# Mutating a minibinder against an Asp/Glu/hydantoin racemase

The target was an Asp/Glu/hydantoin racemase from Rhodobacterales.

Target sequence: MILALIHTADIHRTTFDRLRDRIAPQLGLHHIIREDWLARARQRIDGALTREITETIAMTDGPVLCSCTTLGPIAEAAGALRVDQPMMRQAAQSGGKLLIAYCLKSTEASSLLLLRREMARAGNDCGVEPLYLGSLWPLFEAGETESFAKATAAALRASVGKRCDLAAVVLAQASMAQAADYLVDLPIPVLASPETAFRAALERIGQA

Starting minibinder: STRELVERLIRIYEEDSSDWVDELEEILEARGLEYVEITFFAILLENYEEGETRFEDLEEFLEEALEYARSQ

The two are predicted to dock like this:
């Protein structure tokens, strides 16, 4: 059995290879790296790009997972699994108010629109509070990934630890996922995207 | 005009109120756009603000999306 993955950065290959090795070691992964698709989409999303992505997904046997947030809506419309959708669905199904943390302004709208779509599908009208952590992003850019995770976790703990009105925290960017390791003691779940997406993809394979 | 709509949505983004995504969604839904077109426009708008997308590319995308919506 094979899961196909579309990435626009090679670092995501390692992330999903590690998940496969831990969770489903017999699963074959077919990685498709298209950095050129992201470069084109940042400038313009047109019919030629959309058709190219859609045709690539259609020609792929079995389930496809797209790890690129920018291309996610195109990939999802073509029948692929969008990396943040299973996490957002799980958050929405909590039935309560959500805190969504993000570090890049360029991800804010797409993350909120997806979460709101999933909340509407689940009948959850309890609200979403965005938490912008952009001041921490330079740590990640500098390669200080553990410092970034610890600082992100500290900011989330400060925001959550005084509240009783939240059902879950959503880490909108895959780069933030390590912060959840420092928050296991919180009374509410902290949700991250790479593992939830991989497990959702396994379910699609099991249903085929 | 499509140009005036793009200019309005840029102002909404730049004001950066806590509800700006809701406001953008409401405006575009009222014009017949659905989730996918709204999400793509929001992505392009954010890239425009970062200097990667040109104004004319926003305008062209939105004009094409609005034309498609009218044909439905």
């Amino acid at each position: 059995m094979i899961l196909a993955l579309i990435h626009t950065a090679d670092i995501h290959r390692t992330t999903f290879d590690r998940l496969r090795d831990r969770i489903a070691p017999q699963l074959g992964l077919h990685h498709i790296i298209r950095e050129d698709w992201l470069a084109r989409a940042r400038q313009r999303i047109d019919g030629a790009l959309t058709r190219e992505i859609t045709e690539t997904i259609a020609m792929t046997d079995g389930p496809v997972l797209c790890s690129c947030t920018t291309l996610g809506p195109i990939a999802e419309a073509a029948g692929a699994l969008r990396v943040d959708q299973p996490m957002m669905r799980q958050a929405a199904q909590s039935g309560g108010k959500l805190l969504i943390a993000y570090c890049l302004k360029s991800t804010e709208a797409s993350s909120l629109l997806l979460l709101r779509r999933e909340m509407a599908r689940a009948g959850n009208d309890c609200g979403v509070e965005p938490l912008y952590l952009g001041s921490l992003w330079p740590l990640f850019e500098a390669g200080e990934t553990e410092s970034f995770a610890k600082a992100t976790a500290a900011a989330l703990r400060a925001s959550v630890g005084k509240r009783c009105d939240l059902a879950a925290v959503v880490l909108a960017q895959a780069s933030m996922a390590q912060a959840a390791d420092y928050l296991v003691d919180l009374p509410i779940p902290v949700l991250a995207s790479p593992e939830t997406a991989f497990r959702a993809a396994l379910e699609r394979i099991g249903q085929a | 005009s499509t140009r005036e709509l793009v200019e309005r949505l840029i102002r909404i983004y730049e004001e950066d109120s806590s509800d700006w995504v809701d406001e953008l969604e409401e405006i575009l839904e009222a014009r017949g756009l659905e989730y996918v077109e709204i999400t793509f426009f929001a992505i392009l708008l954010e890239n425009y603000e970062e200097g990667e997308t040109r104004f004319e590319d926003l305008e062209e995308f939105l004009e094409e999306a609005l034309e498609y919506a009218r044909s439905q």

All structures and binding outcomes here were predicted by computer, and none was measured in an assay.

## Around target residues E108 and R42

The first trial made two mutations in the starting binder, D to W at position 16 and T to Y at position 53, both in loops. D16 formed a salt bridge with target K105 but lay near the like charge of target E108. T53 hydrogen-bonded to the backbone of target R42.

In the prediction, the change seemed to hurt. W16 packed against target K105, E108 and Y132 and hydrogen-bonded to E108, while Y53 lay along target R42, Q43 and R44 and bonded to the backbone of A41. However, the K105 salt bridge disappeared, as did those from binder E50 and E52 to target R42. The added aromatic surface probably did not repay the lost charge pairs. The starting design remained the parent, the best design so far and the basis for the next trial.

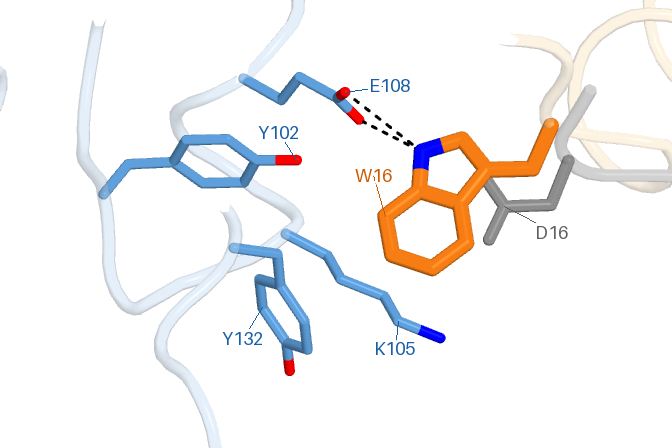
D to W at position 16 beside target Y102, K105, E108 and Y132, with the old side chain gray, the new one orange and target residues blue. In every panel, a dashed line is a polar contact in that particular model; some don't hold up in repeat predictions, and the text doesn't count them.

The second trial combined W to E at position 20 with E to H at position 50. W20, in the binder's second helix, packed on target E108 and A109 and hydrogen-bonded to E108. E50, in the third helix, paired with target R42.

Bearing these substitutions, the binder was predicted to bind far less strongly, and they were dropped. It could not be placed reliably on the target, so its contacts were unknown. Replacing a large ring with an acid next to target E108 could cost packing and add repulsion, and histidine is a poor partner for arginine. Either mutation might have been responsible.

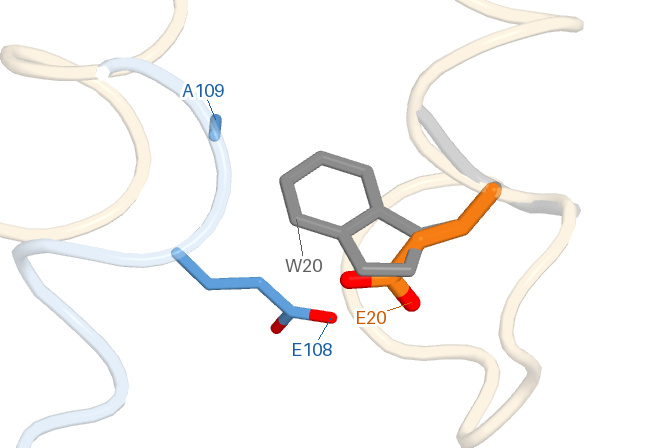
W to E at position 20, laid onto the parent's pose, near target E108 and A109.

## The target loop at I45 and the helix at R116

The third trial changed L to Q at position 44, in the binder's third helix. L44 packed on I45, in a loop of the target.

With this mutation, the modelled complex seemed far more tightly bound, and the variant became the parent. Q44 still packed on target I45 and also hydrogen-bonded to its backbone. Nearby, binder T53 gained a bond to the backbone of target Q43, and binder D57 a salt bridge with target R44. Loops often expose backbone groups that leucine cannot bond to. Glutamine probably satisfied one while preserving the packing.

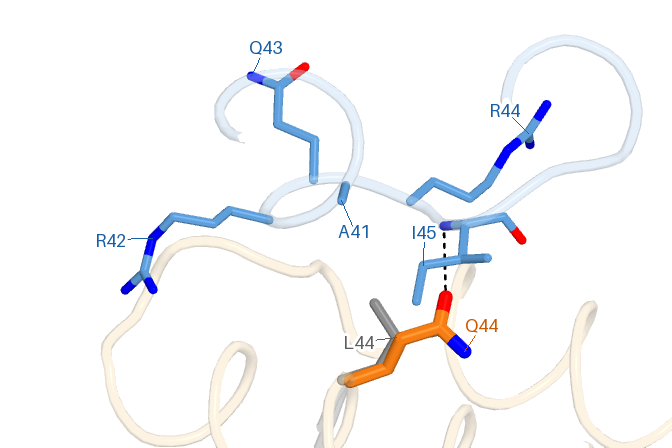
L to Q at position 44, beside the target stretch from A41 to I45.

The fourth trial paired D to E at position 22 with E to V at position 50. Binder D22 lay against target R116 and formed a salt bridge with it, and E50 bridged to target R42.

The predicted interface was likely worse than the parent's, so the parent stayed. E22 reproduced the contacts of D22, but V50 made no lasting contact. Binder Q44 also lost its hold on target I45, and E52 no longer packed on target R42. These losses pointed toward position 50, although it was not tested alone.

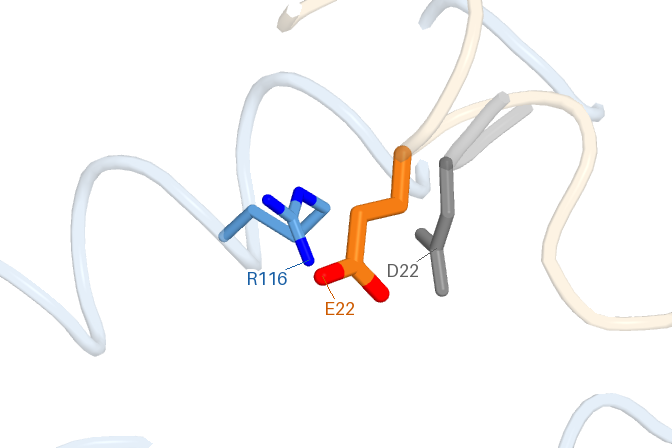
D to E at position 22, next to target R116.

The fifth trial reversed two charges, E to K at position 46 and E to K at position 60. Binder E46 packed on target S106 and A109 and hydrogen-bonded to the A109 backbone. E60, in the fourth helix, paired with target R44.

The change was predicted to hurt binding badly and was discarded. K46 retained only the S106 packing and sat near target R42, while K60 sat near target R44. Each lysine thus faced another positive charge, and repulsion probably compounded the lost bonds.

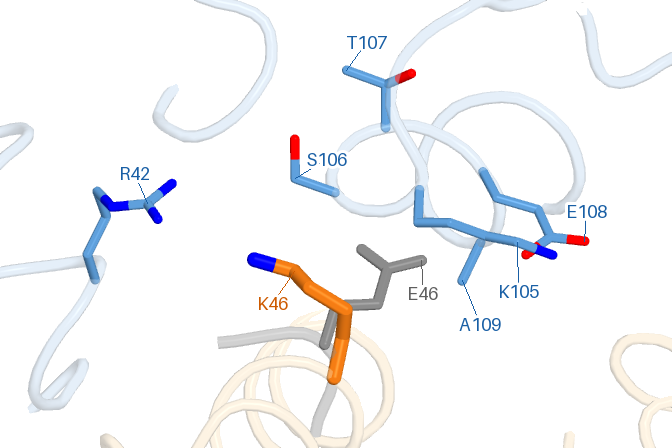
E to K at position 46, with target R42 and residues K105 through A109.

The sixth trial changed E to M at position 25, in the binder's second helix. In the parent, E25 packed on target L113 and formed a salt bridge with target R116.

The change seemed to hurt predicted binding, and the parent was retained. M25 kept the L113 contact, but the salt bridge was lost and nothing replaced it. That uncompensated loss was the likely cost.

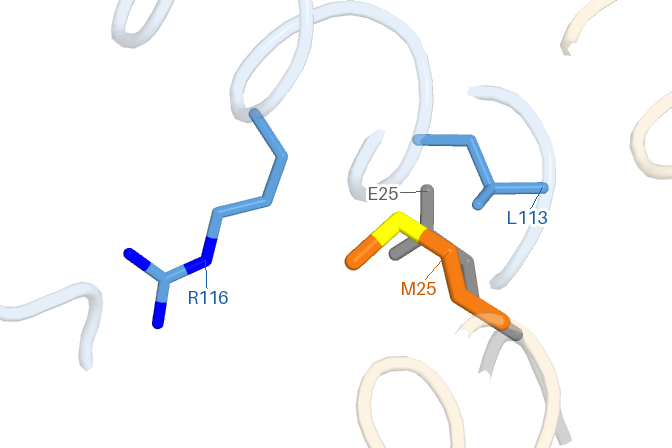
E to M at position 25, near target L113 and R116.

## The binder's third helix, facing target L113 and T70

The seventh trial made Y to L at position 35 and I to L at position 38. Binder Y35 packed on target L113, L114 and R117 and hydrogen-bonded to target R82. I38 also rested on L113.

Bearing both leucines, the binder was expected to bind much less strongly, and it was set aside. No dependable pose emerged. Leucine lacks tyrosine's reach and hydroxyl group, and it branches differently from isoleucine, so either mutation could have spoiled the fit.

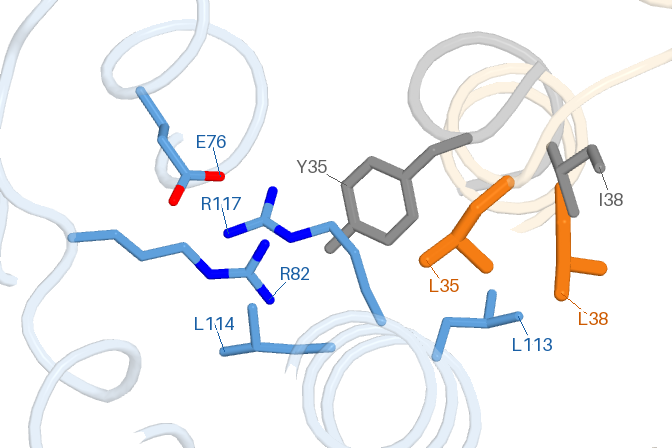
Y to L at position 35 and I to L at position 38, laid onto the parent's pose, with target E76, R82, L113, L114 and R117.

The eighth trial combined Y to F at position 35 with I to F at position 43. Binder Y35 made the contacts just described, and I43 packed on target T70 and S110.

With these mutations, the modelled complex seemed far more loosely bound, and the parent stood. The binder's placement was again uncertain. Both replacements of Y35 had removed the hydroxyl that reached target R82, which suggested that this bond mattered. A bulky ring at position 43 might also have crowded the interface.

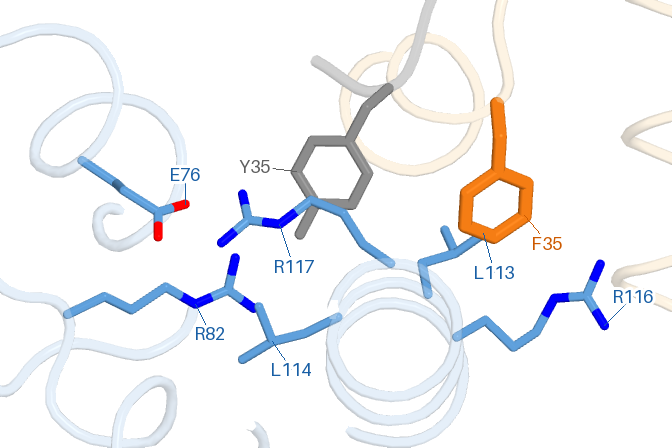
Y to F at position 35, laid onto the parent's pose, with target E76, R82, L113, L114, R116 and R117.

The ninth trial made I to D at position 43 and E to I at position 60. Binder I43 rested on target T70 and S110, and E60 paired with target R44.

The predicted interface was likely far worse than the parent's, and neither mutation was kept. D43 and I60 only grazed the former partners. Binder Q44 traded its contacts with target I45 for a bond to the backbone of target Q43. The pair had put a charge where a nonpolar side chain packed and a nonpolar side chain where a charge paired, and both probably cost something.

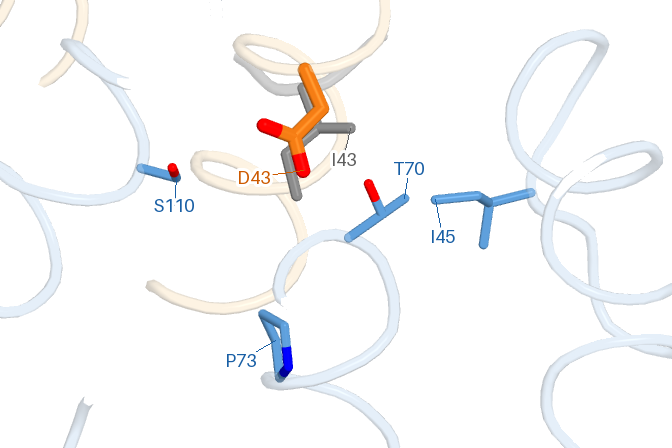
I to D at position 43, among target I45, T70, P73 and S110.

## The rim at target R116 and the patch at P73

The tenth trial made D to R at position 19 and E to D at position 26, both in the binder's second helix. Neither original residue contacted the target consistently.

The change was predicted to help binding, and this variant became the parent. R19 made no regular contact, but D26 formed a salt bridge with target R116, and binder I43 gained packing on target I45. The shorter acid may have been better placed for the arginine, though an indirect effect of R19 could not be excluded.

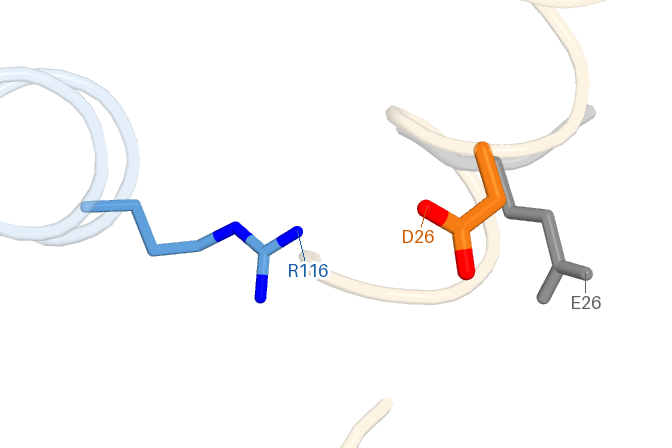
E to D at position 26, next to target R116.

The eleventh trial joined F to L at position 40 with F to Y at position 61. Binder F40 packed on the nonpolar patch of target I45, P73 and I74, while F61 only brushed I45.

The change seemed to help in the prediction, and both mutations were carried forward. L40 packed on target P73 and I74, and Y61 remained marginal. Binder I43 shifted from target I45 to T70, and the D26 salt bridge dropped out. Leucine may have fitted more comfortably, but the contacts did not explain the gain.

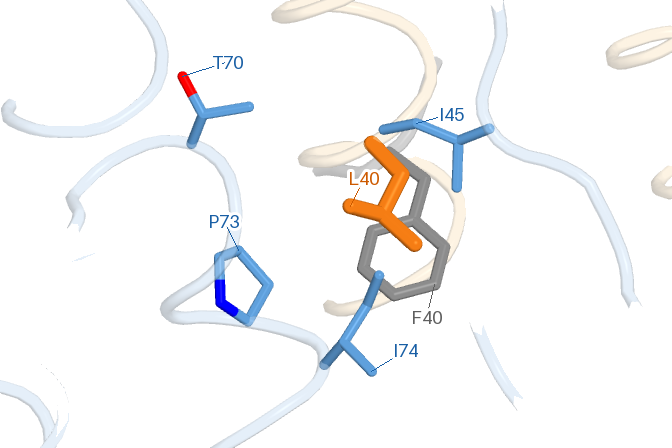
F to L at position 40, with target I45, T70, P73 and I74.

## Along the target helix from A109 to R116

The twelfth trial made S to P at position 18 and A to G at position 42. Binder S18, in the second helix, lightly touched target P130. Binder A42, in the third, skimmed target A109 and L113.

Bearing this pair, the binder was predicted to bind far less strongly, so the parent was unchanged. The model found no convincing pose. Glycine makes a helix more flexible, and the effect of proline depends on where it sits, so the cause may have lain in the binder's own structure.

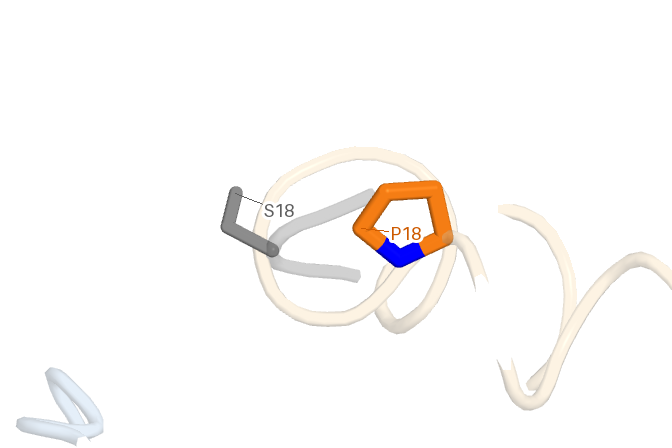
S to P at position 18, laid onto the parent's pose, with no target residue close enough to draw.

The thirteenth trial made S to G at position 1, L to F at position 9, S to P at position 18 and E to A at position 25. Binder S1 and L9 had no regular target contacts, S18 brushed target P130, and E25 packed on target L113.

With these mutations, the modelled complex seemed more tightly bound, and the variant became the parent. G1 and F9 made no lasting contacts, and P18 stayed marginal. A25 packed on target R116, which gained salt bridges from binder D26 and E29. Unlike methionine earlier, alanine may have left room for neighboring acids to take over, although no single mutation could be credited. Proline was tolerated here, making G42 the likelier cause of the previous result.

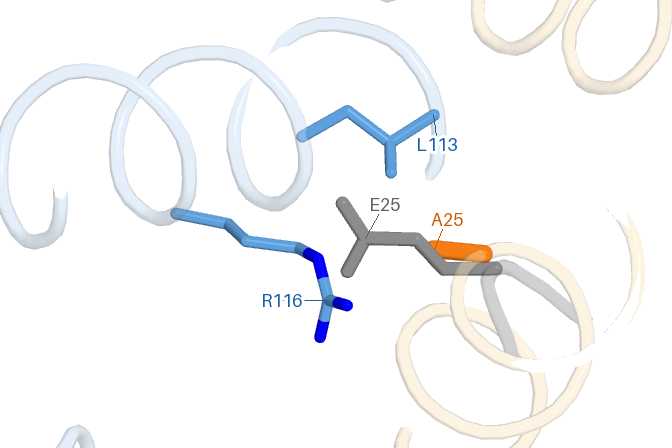
E to A at position 25, near target L113 and R116.

## Around target R44 and I45

The fourteenth trial made L to F at position 40 and D to N at position 57. In this parent, L40 packed on target I45, P73 and I74. Binder D57 lay against target R44 and formed a salt bridge with it.

The predicted interface was likely worse than the parent's, and the mutations were dropped. F40 touched the same residues as L40, and binder N47 gained a bond to the backbone of target R42. Neutral N57, however, hardly reached target Q43 and R44. The lost salt bridge was a plausible cause, and the restored ring may have contributed.

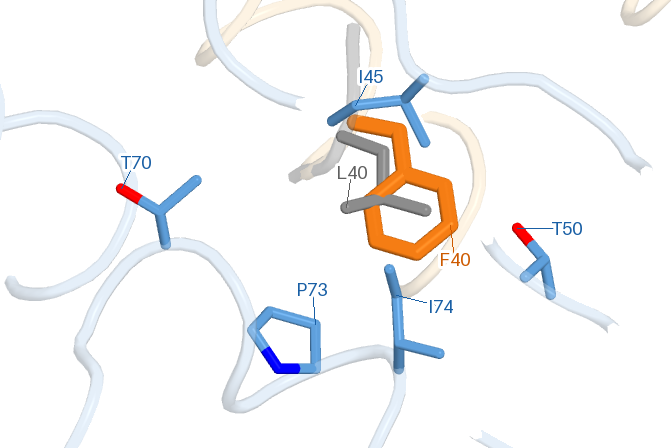
L to F at position 40, with target I45, T50, T70, P73 and I74.

The fifteenth trial made Q to W at position 44, N to K at position 47, E to I at position 52 and E to L at position 60. Binder Q44 packed on target I45 and bonded to its backbone. N47 and E52 packed on target R42, and E52 and E60 formed salt bridges with target R42 and R44, respectively.

The change was predicted to hurt binding greatly and was not kept. W44 packed on target R44 instead of I45, K47 had no stable contact, and I52 and L60 scarcely touched the arginines. Binder L40 also lost its packing on target I45 and P73. Stripping the polar partners from this loop probably loosened the neighboring packing too.

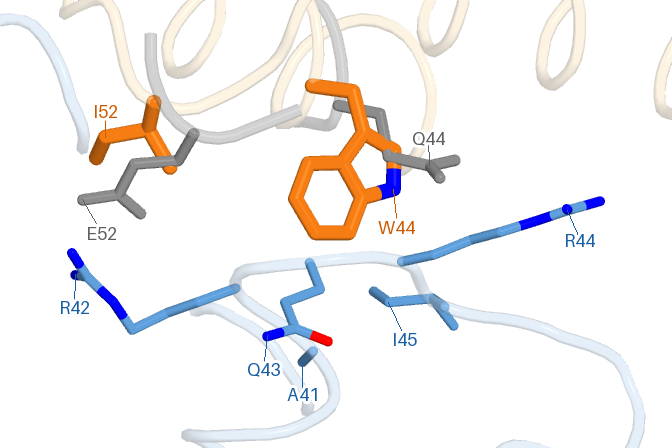
Q to W at position 44 and E to I at position 52, beside target A41 through I45.

## What the predictions favored

The best design came from the thirteenth trial. It carried G1, F9, P18, R19, A25, D26, L40, Q44 and Y61, had a confidently modelled interface, and was predicted to bind far better than the starting design.

Final minibinder: GTRELVERFIRIYEEDSPRWVDELADILEARGLEYVEITLFAIQLENYEEGETRFEDLEEYLEEALEYARSQ

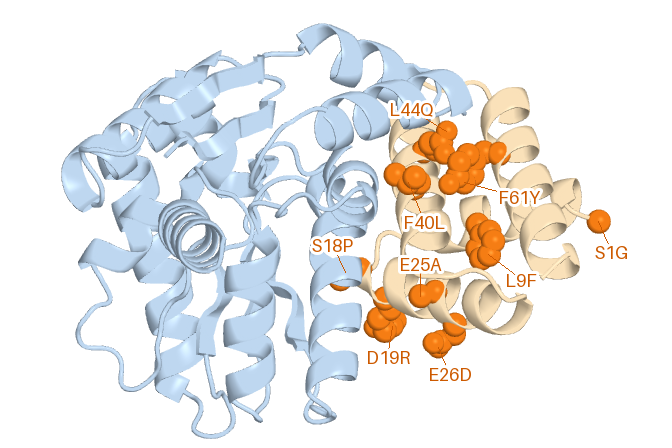
The final complex, with the target pale blue, the binder pale orange and side chains that differ from the start as orange spheres.

The predictions favored a nonpolar center edged with acids. Binder W20, V21, Y35, I38 and T39 covered the target helix around A109 and L113, with the hydroxyl of Y35 reaching target R82. Medium-sized aliphatic side chains suited binder positions 40 and 43, against target I45, P73, I74 and T70. The clearest single gain came from glutamine at binder position 44, which both packed on target I45 and bonded to its backbone.

At the edges, binder D16 met target K105, while D22, D26 and E29 gathered around target R116 beside the small A25. Binder E50 and E52 paired with target R42, D57 and E60 paired with target R44, and E46 and T53 bonded to the target's backbone.

The models disfavored lysines facing target R42 and R44, and the loss of a salt bridge without a replacement. They also disfavored variants that replaced binder W20, Y35 or I43 or put glycine at position 42, although each of those mutations was tested only in combination.